The binder, an antibody Fv, covered a patch of strands and loops on the co-chaperonin GroES from Gammaproteobacteria, where charged side chains lie among small nonpolar residues and exposed backbone. All structures and binding effects described here came from structure prediction, and none was measured in a laboratory.

Target sequence: MSIKPLNDRVLVKKATPETKTSGGIIVTDPKESNIGEVAFCGPGKCSEDGKHTPIGVKPGDRVIYAQYSGSEATIDGEKYLVMRADDIVGIVE

Starting binder: VH: EVQLLESGGGLVQPGGSLRLSCAASGFDLSKRLMSWVRQAPGKGLEWVSAISFSGSVTYYADSVKGRFTISRDNSKNTLYLQMNSLRDEDTAVYYCAKDGITGSPDDPPDWGQGTLVTVSS VL: DIQMTQSPSSLSASVGDRVTITCQASQDVSQWLNWYQQRPGKAPKLLIFEATNLKTGVPSRFSGSGSGTDFTFTISSLQPEDIATYYCQQLGYMPFTFGQGTKLEIK

Computed backbone of the complex, before any changes:
């Protein structure tokens, strides 16, 4: 089953998810960063002439995204961040 | 130098299983999306499966979904394809492919030389 | 799934000719398109990635252009070693579909 985001929406999987200790306390990894994996991309914003503006990323890209970007979504039991292309800061080499 | 070396192909009966391996060198497998692509004899190329660089997202063509499982072992720099419930139409040369880094000409996509899987009674 | 349609399915040309192969996507795939060369009996080899970028070591007679839905692959002056089947592949949407291939022969 394929996910096709609309316009400039991008589904990103966080690289460093939060974890719980054996005691149930949520521990944020001190090395946690806003780095993620691009899983699905839309075609980009549609302009007035009907052409799409490229997003500049594709599935498989490792990216840095703006802090606190995106809304969490769960699809087939997997958590993603849904964000706009403008929330993606850059590609990590 | 990037090298991708597939292995594990062979002759198998319908309903059987095989596990393909792709030994990678010259790059860090854990930093690349990896794919399996196949080519049936005399036919074109067909994308089969992909796995994200962390392994947390896997993708499958509809023709193999539920039967094939892609995985990676980063400690061995190796990609795998577990193929179960094999069918005659799965007969092909299977290629391992690495993705490149977007916008970087120094790290382009690359392919292995393939391993033959024959599914025949 | 995004259908990738190559034209022509086969062609014959003389050494020195300019050869053009097109690839049309059923949906906008941005610049996420690769071109591959497969010589008889060999594995496919990447020539062009991100629609226009020539892979290091690939001769400059090969080039690519286009974005969105319409892509063109060009050999500026055909050489005997260019006998192969050529494929395009889109990488913008899963599944990463290929064109049906274009078989190139020398007259």
């Amino acid at each position: 089953m394929s996910i096709k985001p609309l316009n400039d929406r991008v589904l990103v999987k966080k690289a460093t998810p939060e974890t719980k200790t054996s005691g149930g306390i949520i521990v944020t990894d001190p090395k946690e960063s806003n780095i993620g994996e691009v899983a699905f991309c839309g075609p980009g914003k549609c302009s007035e002439d009907g052409k799409h503006t490229p997003i500049g990323v594709k599935p498989g890209d490792r990216v840095i995204y703006a802090q606190y970007s995106g809304s969490e979504a769960t699809i087939d039991g997997e958590k993603y961040l849904v964000m706009r292309a403008d929330d993606i800061v850059g590609i990590v080499e | 130098e990037v090298q991708l070396l597939e292995s594990g192909g062979g002759l198998v009966q319908p309903g059987g299983s095989l596990r393909l391996s792709c030994a990678a060198s010259g790059f860090d497998l854990s930093k690349r999306l990896m794919s399996w692509v196949r080519q049936a004899p005399g036919k074109g190329l067909e994308w089969v499966s992909a796995i994200s660089f962390s392994g947390s997202v896997t993708y499958y063509a509809d023709s193999v979904k539920g039967r094939f499982t892609i995985s990676r072992d980063n400690s061995k720099n190796t990609l795998y394809l577990q193929m179960n419930s094999l069918r005659d139409e799965d007969t092909a040369v299977y290629y391992c492919a690495k993705d490149g880094i977007t916008g970087s000409p120094d790290d382009p996509p690359d392919w292995g030389q393939g391993t033959l899987v024959t599914v025949s009674s | 799934d995004i259908q990738m349609t190559q034209s022509p399915s086969s062609l014959s040309a003389s050494v020195g000719d300019r050869v053009t192969i097109t690839c049309q996507a059923s949906q906008d795939v941005s610049q996420w398109l690769n071109w591959y060369q497969q010589r008889p009996g060999k594995a496919p080899k990447l020539l062009i990635f991100e629609a226009t970028n020539l892979k290091t070591g690939v001769p400059s007679r090969f080039s690519g252009s286009g974005s969105g839905t319409d892509f063109t692959f060009t050999i500026s002056s055909l050489q005997p070693e260019d006998i192969a089947t050529y494929y395009c592949q889109q990488l913008g949407y899963m599944p990463f579909t290929f064109g049906q291939g274009t078989k190139l022969e020398i007259k």

Residues are numbered sequentially along each chain rather than by an antibody scheme, and binder residues are marked heavy or light. Each mutant was built on the baseline, the best design up to that point.

## Heavy L33E/S56K/I101K

The binder with heavy L33E/S56K/I101K was predicted to underperform the baseline. Heavy Leu33 had rested on target Gly60, heavy Ile101 on target Glu93, and heavy Ser56 had hydrogen-bonded to target Glu37 beside Lys13. A lysine at heavy 56 may have been repelled by target Lys13, but the mutant gave no reliable pose to confirm it.

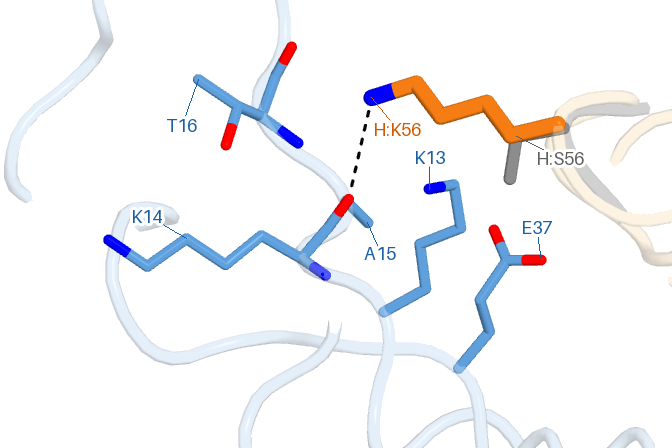
Heavy S56K near target Lys13, Ala15 and Glu37, with the old side chain gray, the new one orange and target residues blue. The close-ups each come from a single predicted structure, whose polar contacts are dashed; only those that persist from model to model count as bonds in the text.

## Light S30G/K55Q

What light S30G/K55Q did, basically, was leave predicted binding as it was. Glycine gave up most of the contact between light Ser30 and target Pro54, suggesting that it mattered little. Neither residue at light 55 engaged the target steadily. The baseline stayed.

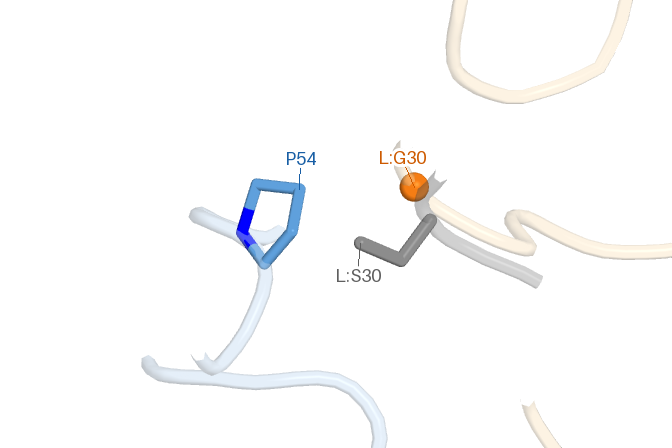
Light S30G beside target Pro54.

## Heavy G55S/I101P

So, heavy G55S/I101P versus the baseline: they were expected to bind about equally. Heavy Ser55 grazed target Lys13, and heavy Pro101 left target Glu93. Backbone hydrogen bonds appeared to target Glu37, Lys58 and Asp61, while heavy Ser52 and Ser56 lost their bonds to target Glu37 and heavy Val57 came off target Ala39. Gains and losses apparently cancelled, and neither change was kept.

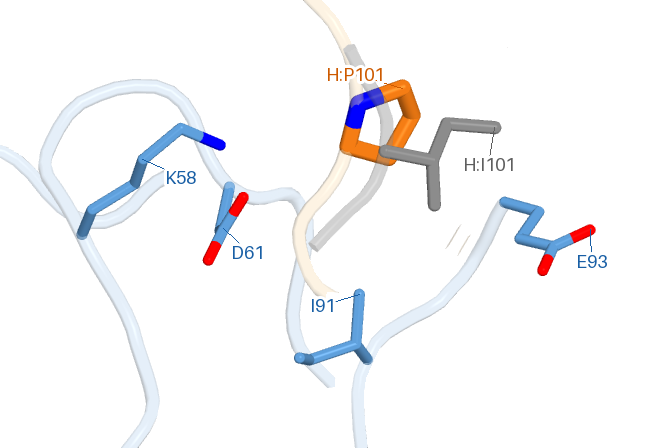
Heavy I101P with target Lys58, Asp61, Ile91 and Glu93.

## Heavy F53E, light G92F/Y93M

The binder with heavy F53E and light G92F/Y93M fell far below the baseline in the predictions. Heavy Phe53 had lain against target Glu37 and Arg62, and light Tyr93 against target Cys41 and Pro43. The new pose was uncertain, so repulsion from target Glu37, or crowding between light Phe92 and target Pro59, remained guesses.

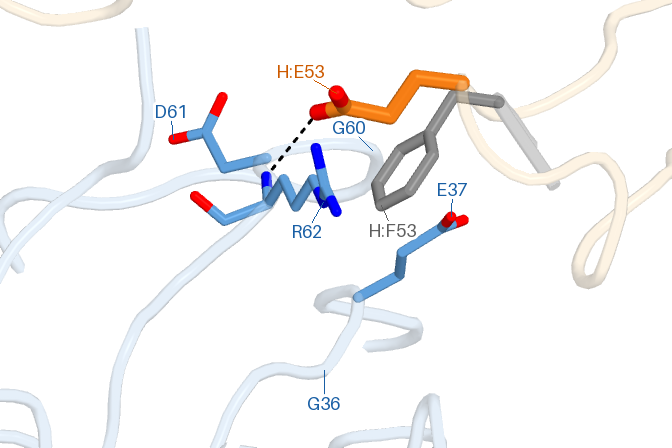
Heavy F53E near target Glu37, Asp61 and Arg62.

## Heavy F53N/S54R

What heavy F53N/S54R did was sharply reduce predicted binding. It removed the ring covering target Glu37 and Arg62, along with the heavy Ser54 hydroxyl that bonded to that glutamate. The new arginine may have sat badly near target Arg62, though no dependable complex emerged.

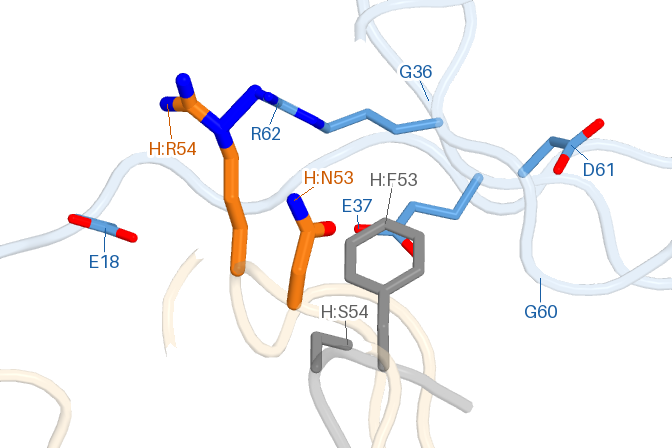
Heavy F53N/S54R with target Glu18, Glu37 and Arg62.

## Heavy T102S, light S30Y/G92D

Heavy T102S with light S30Y/G92D versus the baseline: the mutant was modelled as binding much more weakly. Heavy Thr102 had hydrogen-bonded to target Lys58 and Asp61 and touched Ile91. Serine kept the hydroxyl but lacked the methyl, while the light changes added bulk near target Pro54 and charge near Pro59. Without a trustworthy pose, the cause stayed unresolved.

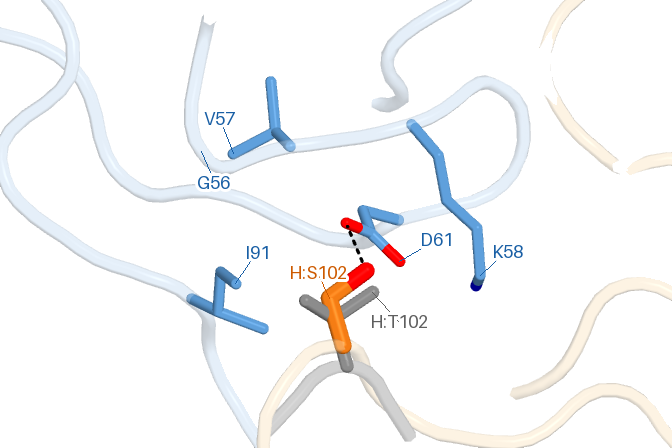
Heavy T102S beside target Lys58, Asp61 and Ile91.

## Heavy L33T/S54A, light L91V

The binder with heavy L33T/S54A and light L91V roughly matched the baseline in computed binding. Heavy Thr33 added a hydrogen bond to the backbone of target Gly60, and light Val91 settled against target Lys58. Heavy Ala54 lost the side-chain bond to target Glu37 but kept the backbone one, so that hydroxyl seemed dispensable in this combination. The changes were not retained.

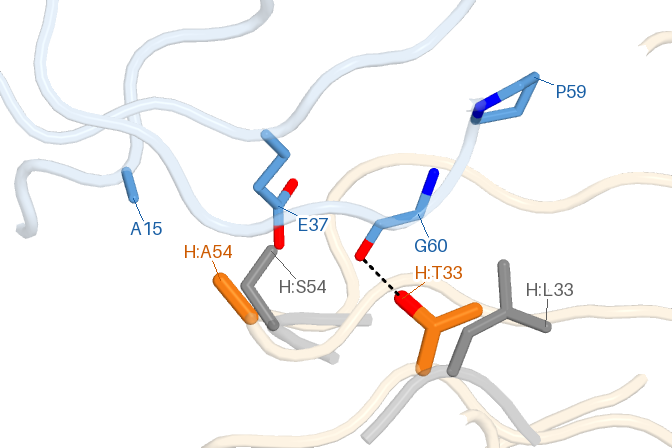
Heavy L33T/S54A with target Ala15, Glu37, Pro59 and Gly60.

## Heavy S52T/F53Y/Y59F

Basically, heavy S52T/F53Y/Y59F reduced predicted binding. Though conservative, the changes deleted the heavy Tyr59 hydroxyl that bonded to the backbone of target Ala39 and enlarged side chains next to target Glu37. Either could have hurt, and the mutant could not be placed with confidence.

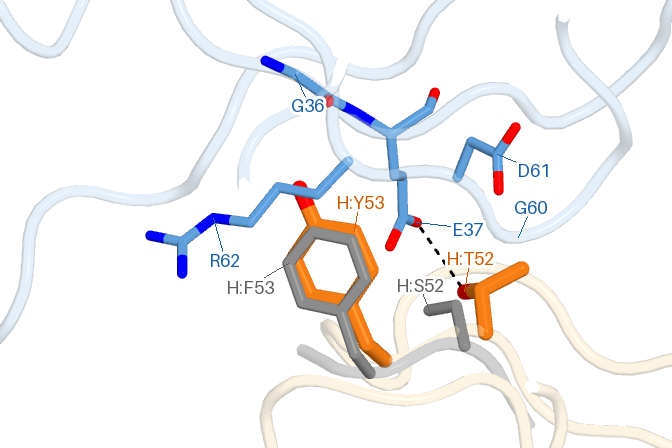
Heavy S52T/F53Y near target Glu37 and Arg62.

## Heavy F53L/D99F, light S30A

So, heavy F53L/D99F with light S30A versus the baseline: the mutant was expected to bind far more weakly. Replacing heavy Asp99 removed the salt bridge to target Lys58, a plausible cost. However, side chains facing target Glu37, Arg62 and Pro54 changed too, and no firm pose separated the effects.

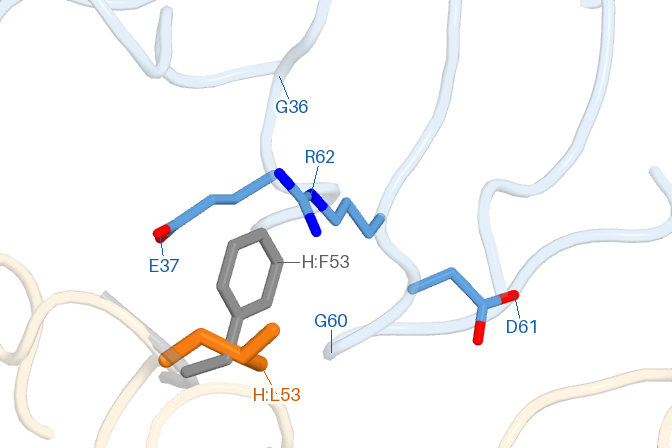
Heavy F53L, laid onto the earlier design's pose, near target Glu37 and Arg62.

## Heavy K31R/L33F/G100S

The binder with heavy K31R/L33F/G100S underperformed the baseline in the model. Arginine preserved the positive charge that heavy Lys31 had held near target Arg62. The other changes added bulk beside target Gly60 and Lys58, where room may have been limited, but the binding geometry was unclear.

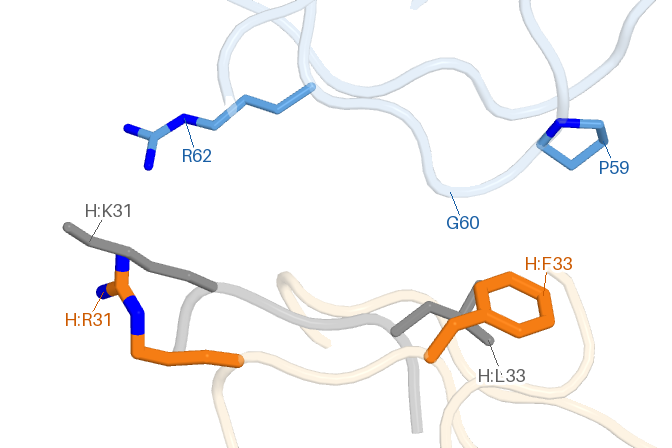
Heavy K31R/L33F with target Pro59, Gly60 and Arg62.

## Light S30G/Y93F/M94N

What light S30G/Y93F/M94N did was boost predicted binding. Light Met94 had only brushed target Ser2 and Pro59, whereas the polar asparagine hydrogen-bonded to that serine. Light Phe93 stayed on target Pro43 and traded Cys41 for Gly42, while light Gly30 eased off target Pro54. Since S30G had appeared in a neutral mutant, the other changes were the likelier contributors. This became the baseline.

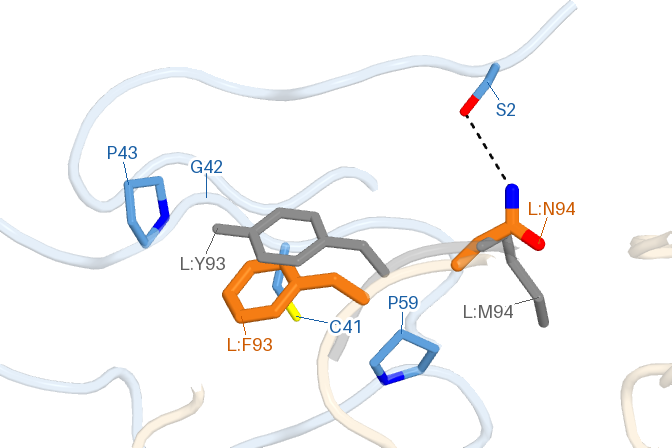
Light Y93F/M94N near target Ser2, Gly42 and Pro43.

## Heavy S54L/P109D, light W32R

Heavy S54L/P109D with light W32R versus the new baseline: the mutant's predicted binding was far weaker. Light Trp32 had spread over target Gly56, Val57 and Lys58 and bonded to the valine's backbone. Arginine would replace that broad ring with a positive charge beside the lysine. This was only a suspected cause: the pose was unreliable, heavy 54 lost its hydroxyl, and heavy Pro109, though without steady target contact, may have shaped its loop.

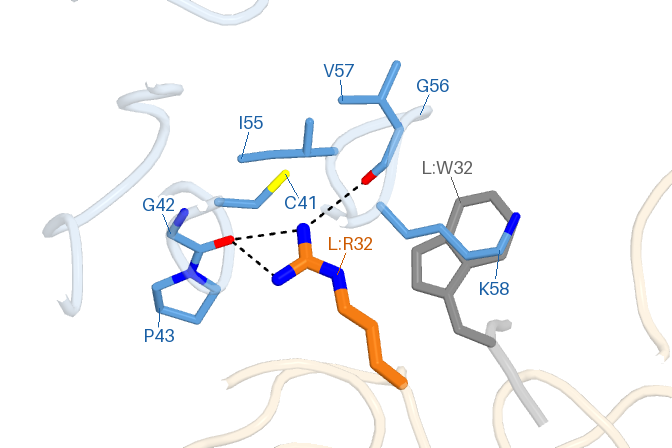
Light W32R beside target Gly56, Val57 and Lys58.

## Heavy F53G/S54L/V57I

The binder with heavy F53G/S54L/V57I was predicted to outbind the baseline. Heavy Leu54 took over the lost ring's contacts with target Glu37 and Arg62 and reached Ala15, while heavy Gly53 made a backbone hydrogen bond to the glutamate. Glycine may have made room for leucine. Heavy Ile57 added target Glu37 to its contacts with Lys13 and Ala39. Target Arg62 also gained a backbone bond with heavy Ser30, and heavy Lys31 and Asp99 no longer sat near like charges. All three changes were carried forward.

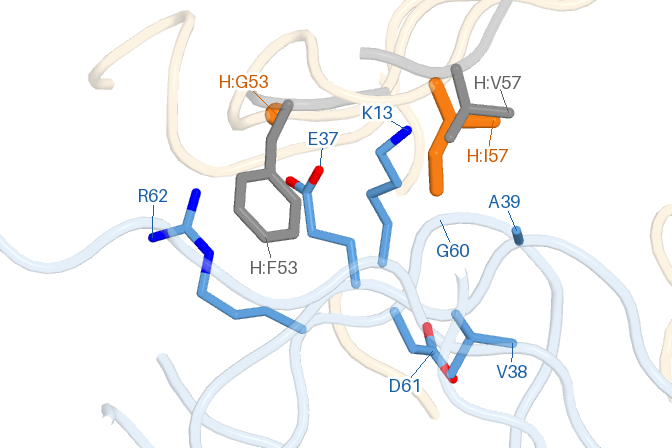
Heavy F53G/V57I with target Lys13, Glu37, Ala39 and Arg62.

## Heavy I101P, light F93S

What heavy I101P with light F93S did, basically, was strengthen modelled binding. Light Ser93 exchanged ring packing on target Gly42 and Pro43 for a hydrogen bond to target Lys4, and light Asp28 took up contact with that proline. Heavy Pro101 had no lasting target contact. It might have stiffened its loop, but had earlier appeared in a neutral mutant, so its role was unclear. Both changes joined the baseline.

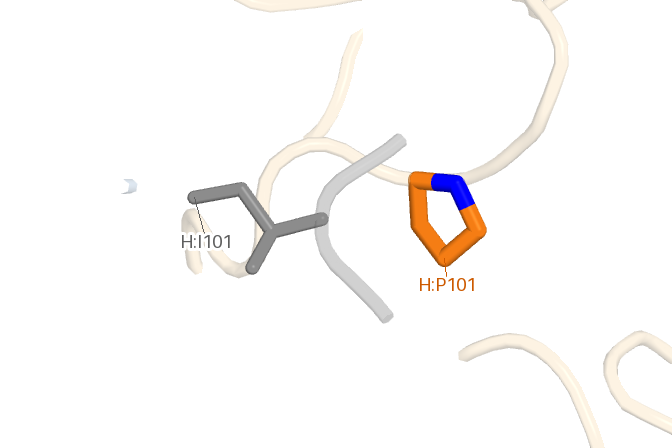
Heavy I101P, with the old binder laid onto the new pose and no target residue close enough to draw.

## Heavy L54K/S56K

So, heavy L54K/S56K versus the baseline: the mutant was predicted to bind much more weakly. Heavy Lys54 put positive charge beside target Arg62, where leucine had packed. Heavy Lys56 bonded to the backbone of target Ala15 in place of serine's bond to Glu37. The bonds from heavy Ser30 to target Arg62 and light Ser93 to target Lys4 also vanished. Repulsion and lost bonds probably both contributed, and the baseline stood.

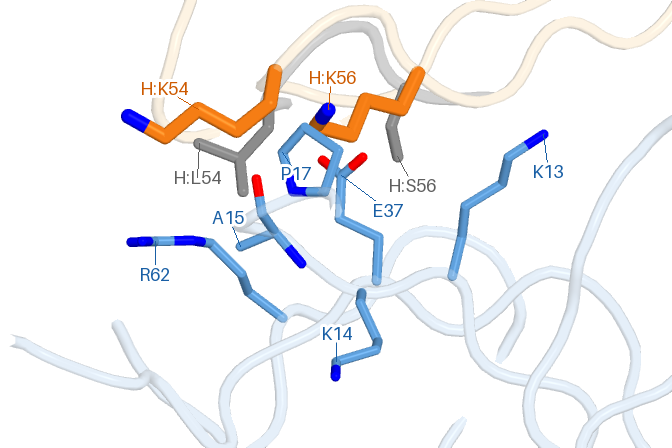
Heavy L54K/S56K near target Lys13, Ala15, Glu37 and Arg62.

## The resulting design

The best design carried heavy F53G/S54L/V57I/I101P and light S30G/Y93S/M94N. It was predicted to bind far better than the start, with moderate confidence in its interface.

Final binder: VH: EVQLLESGGGLVQPGGSLRLSCAASGFDLSKRLMSWVRQAPGKGLEWVSAISGLGSITYYADSVKGRFTISRDNSKNTLYLQMNSLRDEDTAVYYCAKDGPTGSPDDPPDWGQGTLVTVSS VL: DIQMTQSPSSLSASVGDRVTITCQASQDVGQWLNWYQQRPGKAPKLLIFEATNLKTGVPSRFSGSGSGTDFTFTISSLQPEDIATYYCQQLGSNPFTFGQGTKLEIK

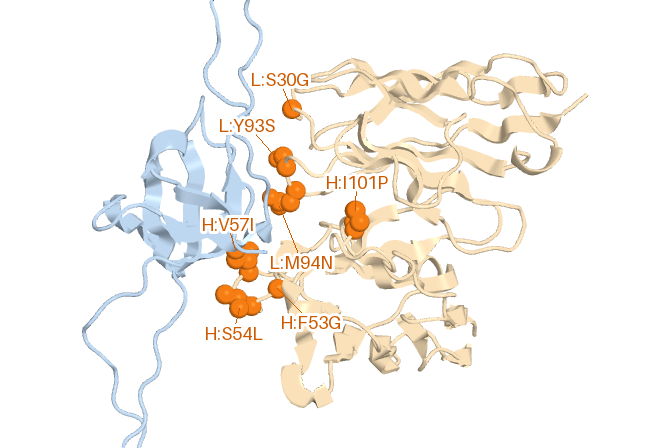
The final complex, with GroES pale blue, the binder pale orange and side chains that differ from the start as orange spheres.

## What GroES wanted from a binder

The predictions favored surrounding target Glu37 with neutral hydrogen-bond donors: heavy Ser52 and Ser56, plus the backbone at heavy 53 and 54. Glycine at heavy 53 did well together with aliphatic residues at heavy 54 and 57, although other replacements of heavy Phe53 all occurred in poorer mutants.

Every improved design kept heavy Asp99 and light Trp32 on target Lys58, heavy Tyr59 bonded to target Ala39, and heavy Leu33 and light Phe96 against target Gly60 and Pro59. Small polar residues at light 93 and 94 appeared to suit the target's N-terminus.

The predictions disfavored mutants with positive charge at heavy 54 or 56, probably because target Lys13 and Arg62 flank the glutamate, and those lacking the acid at heavy 99 or the ring at light 32. All changes were made in combination, so these preferences at single positions remained inferences.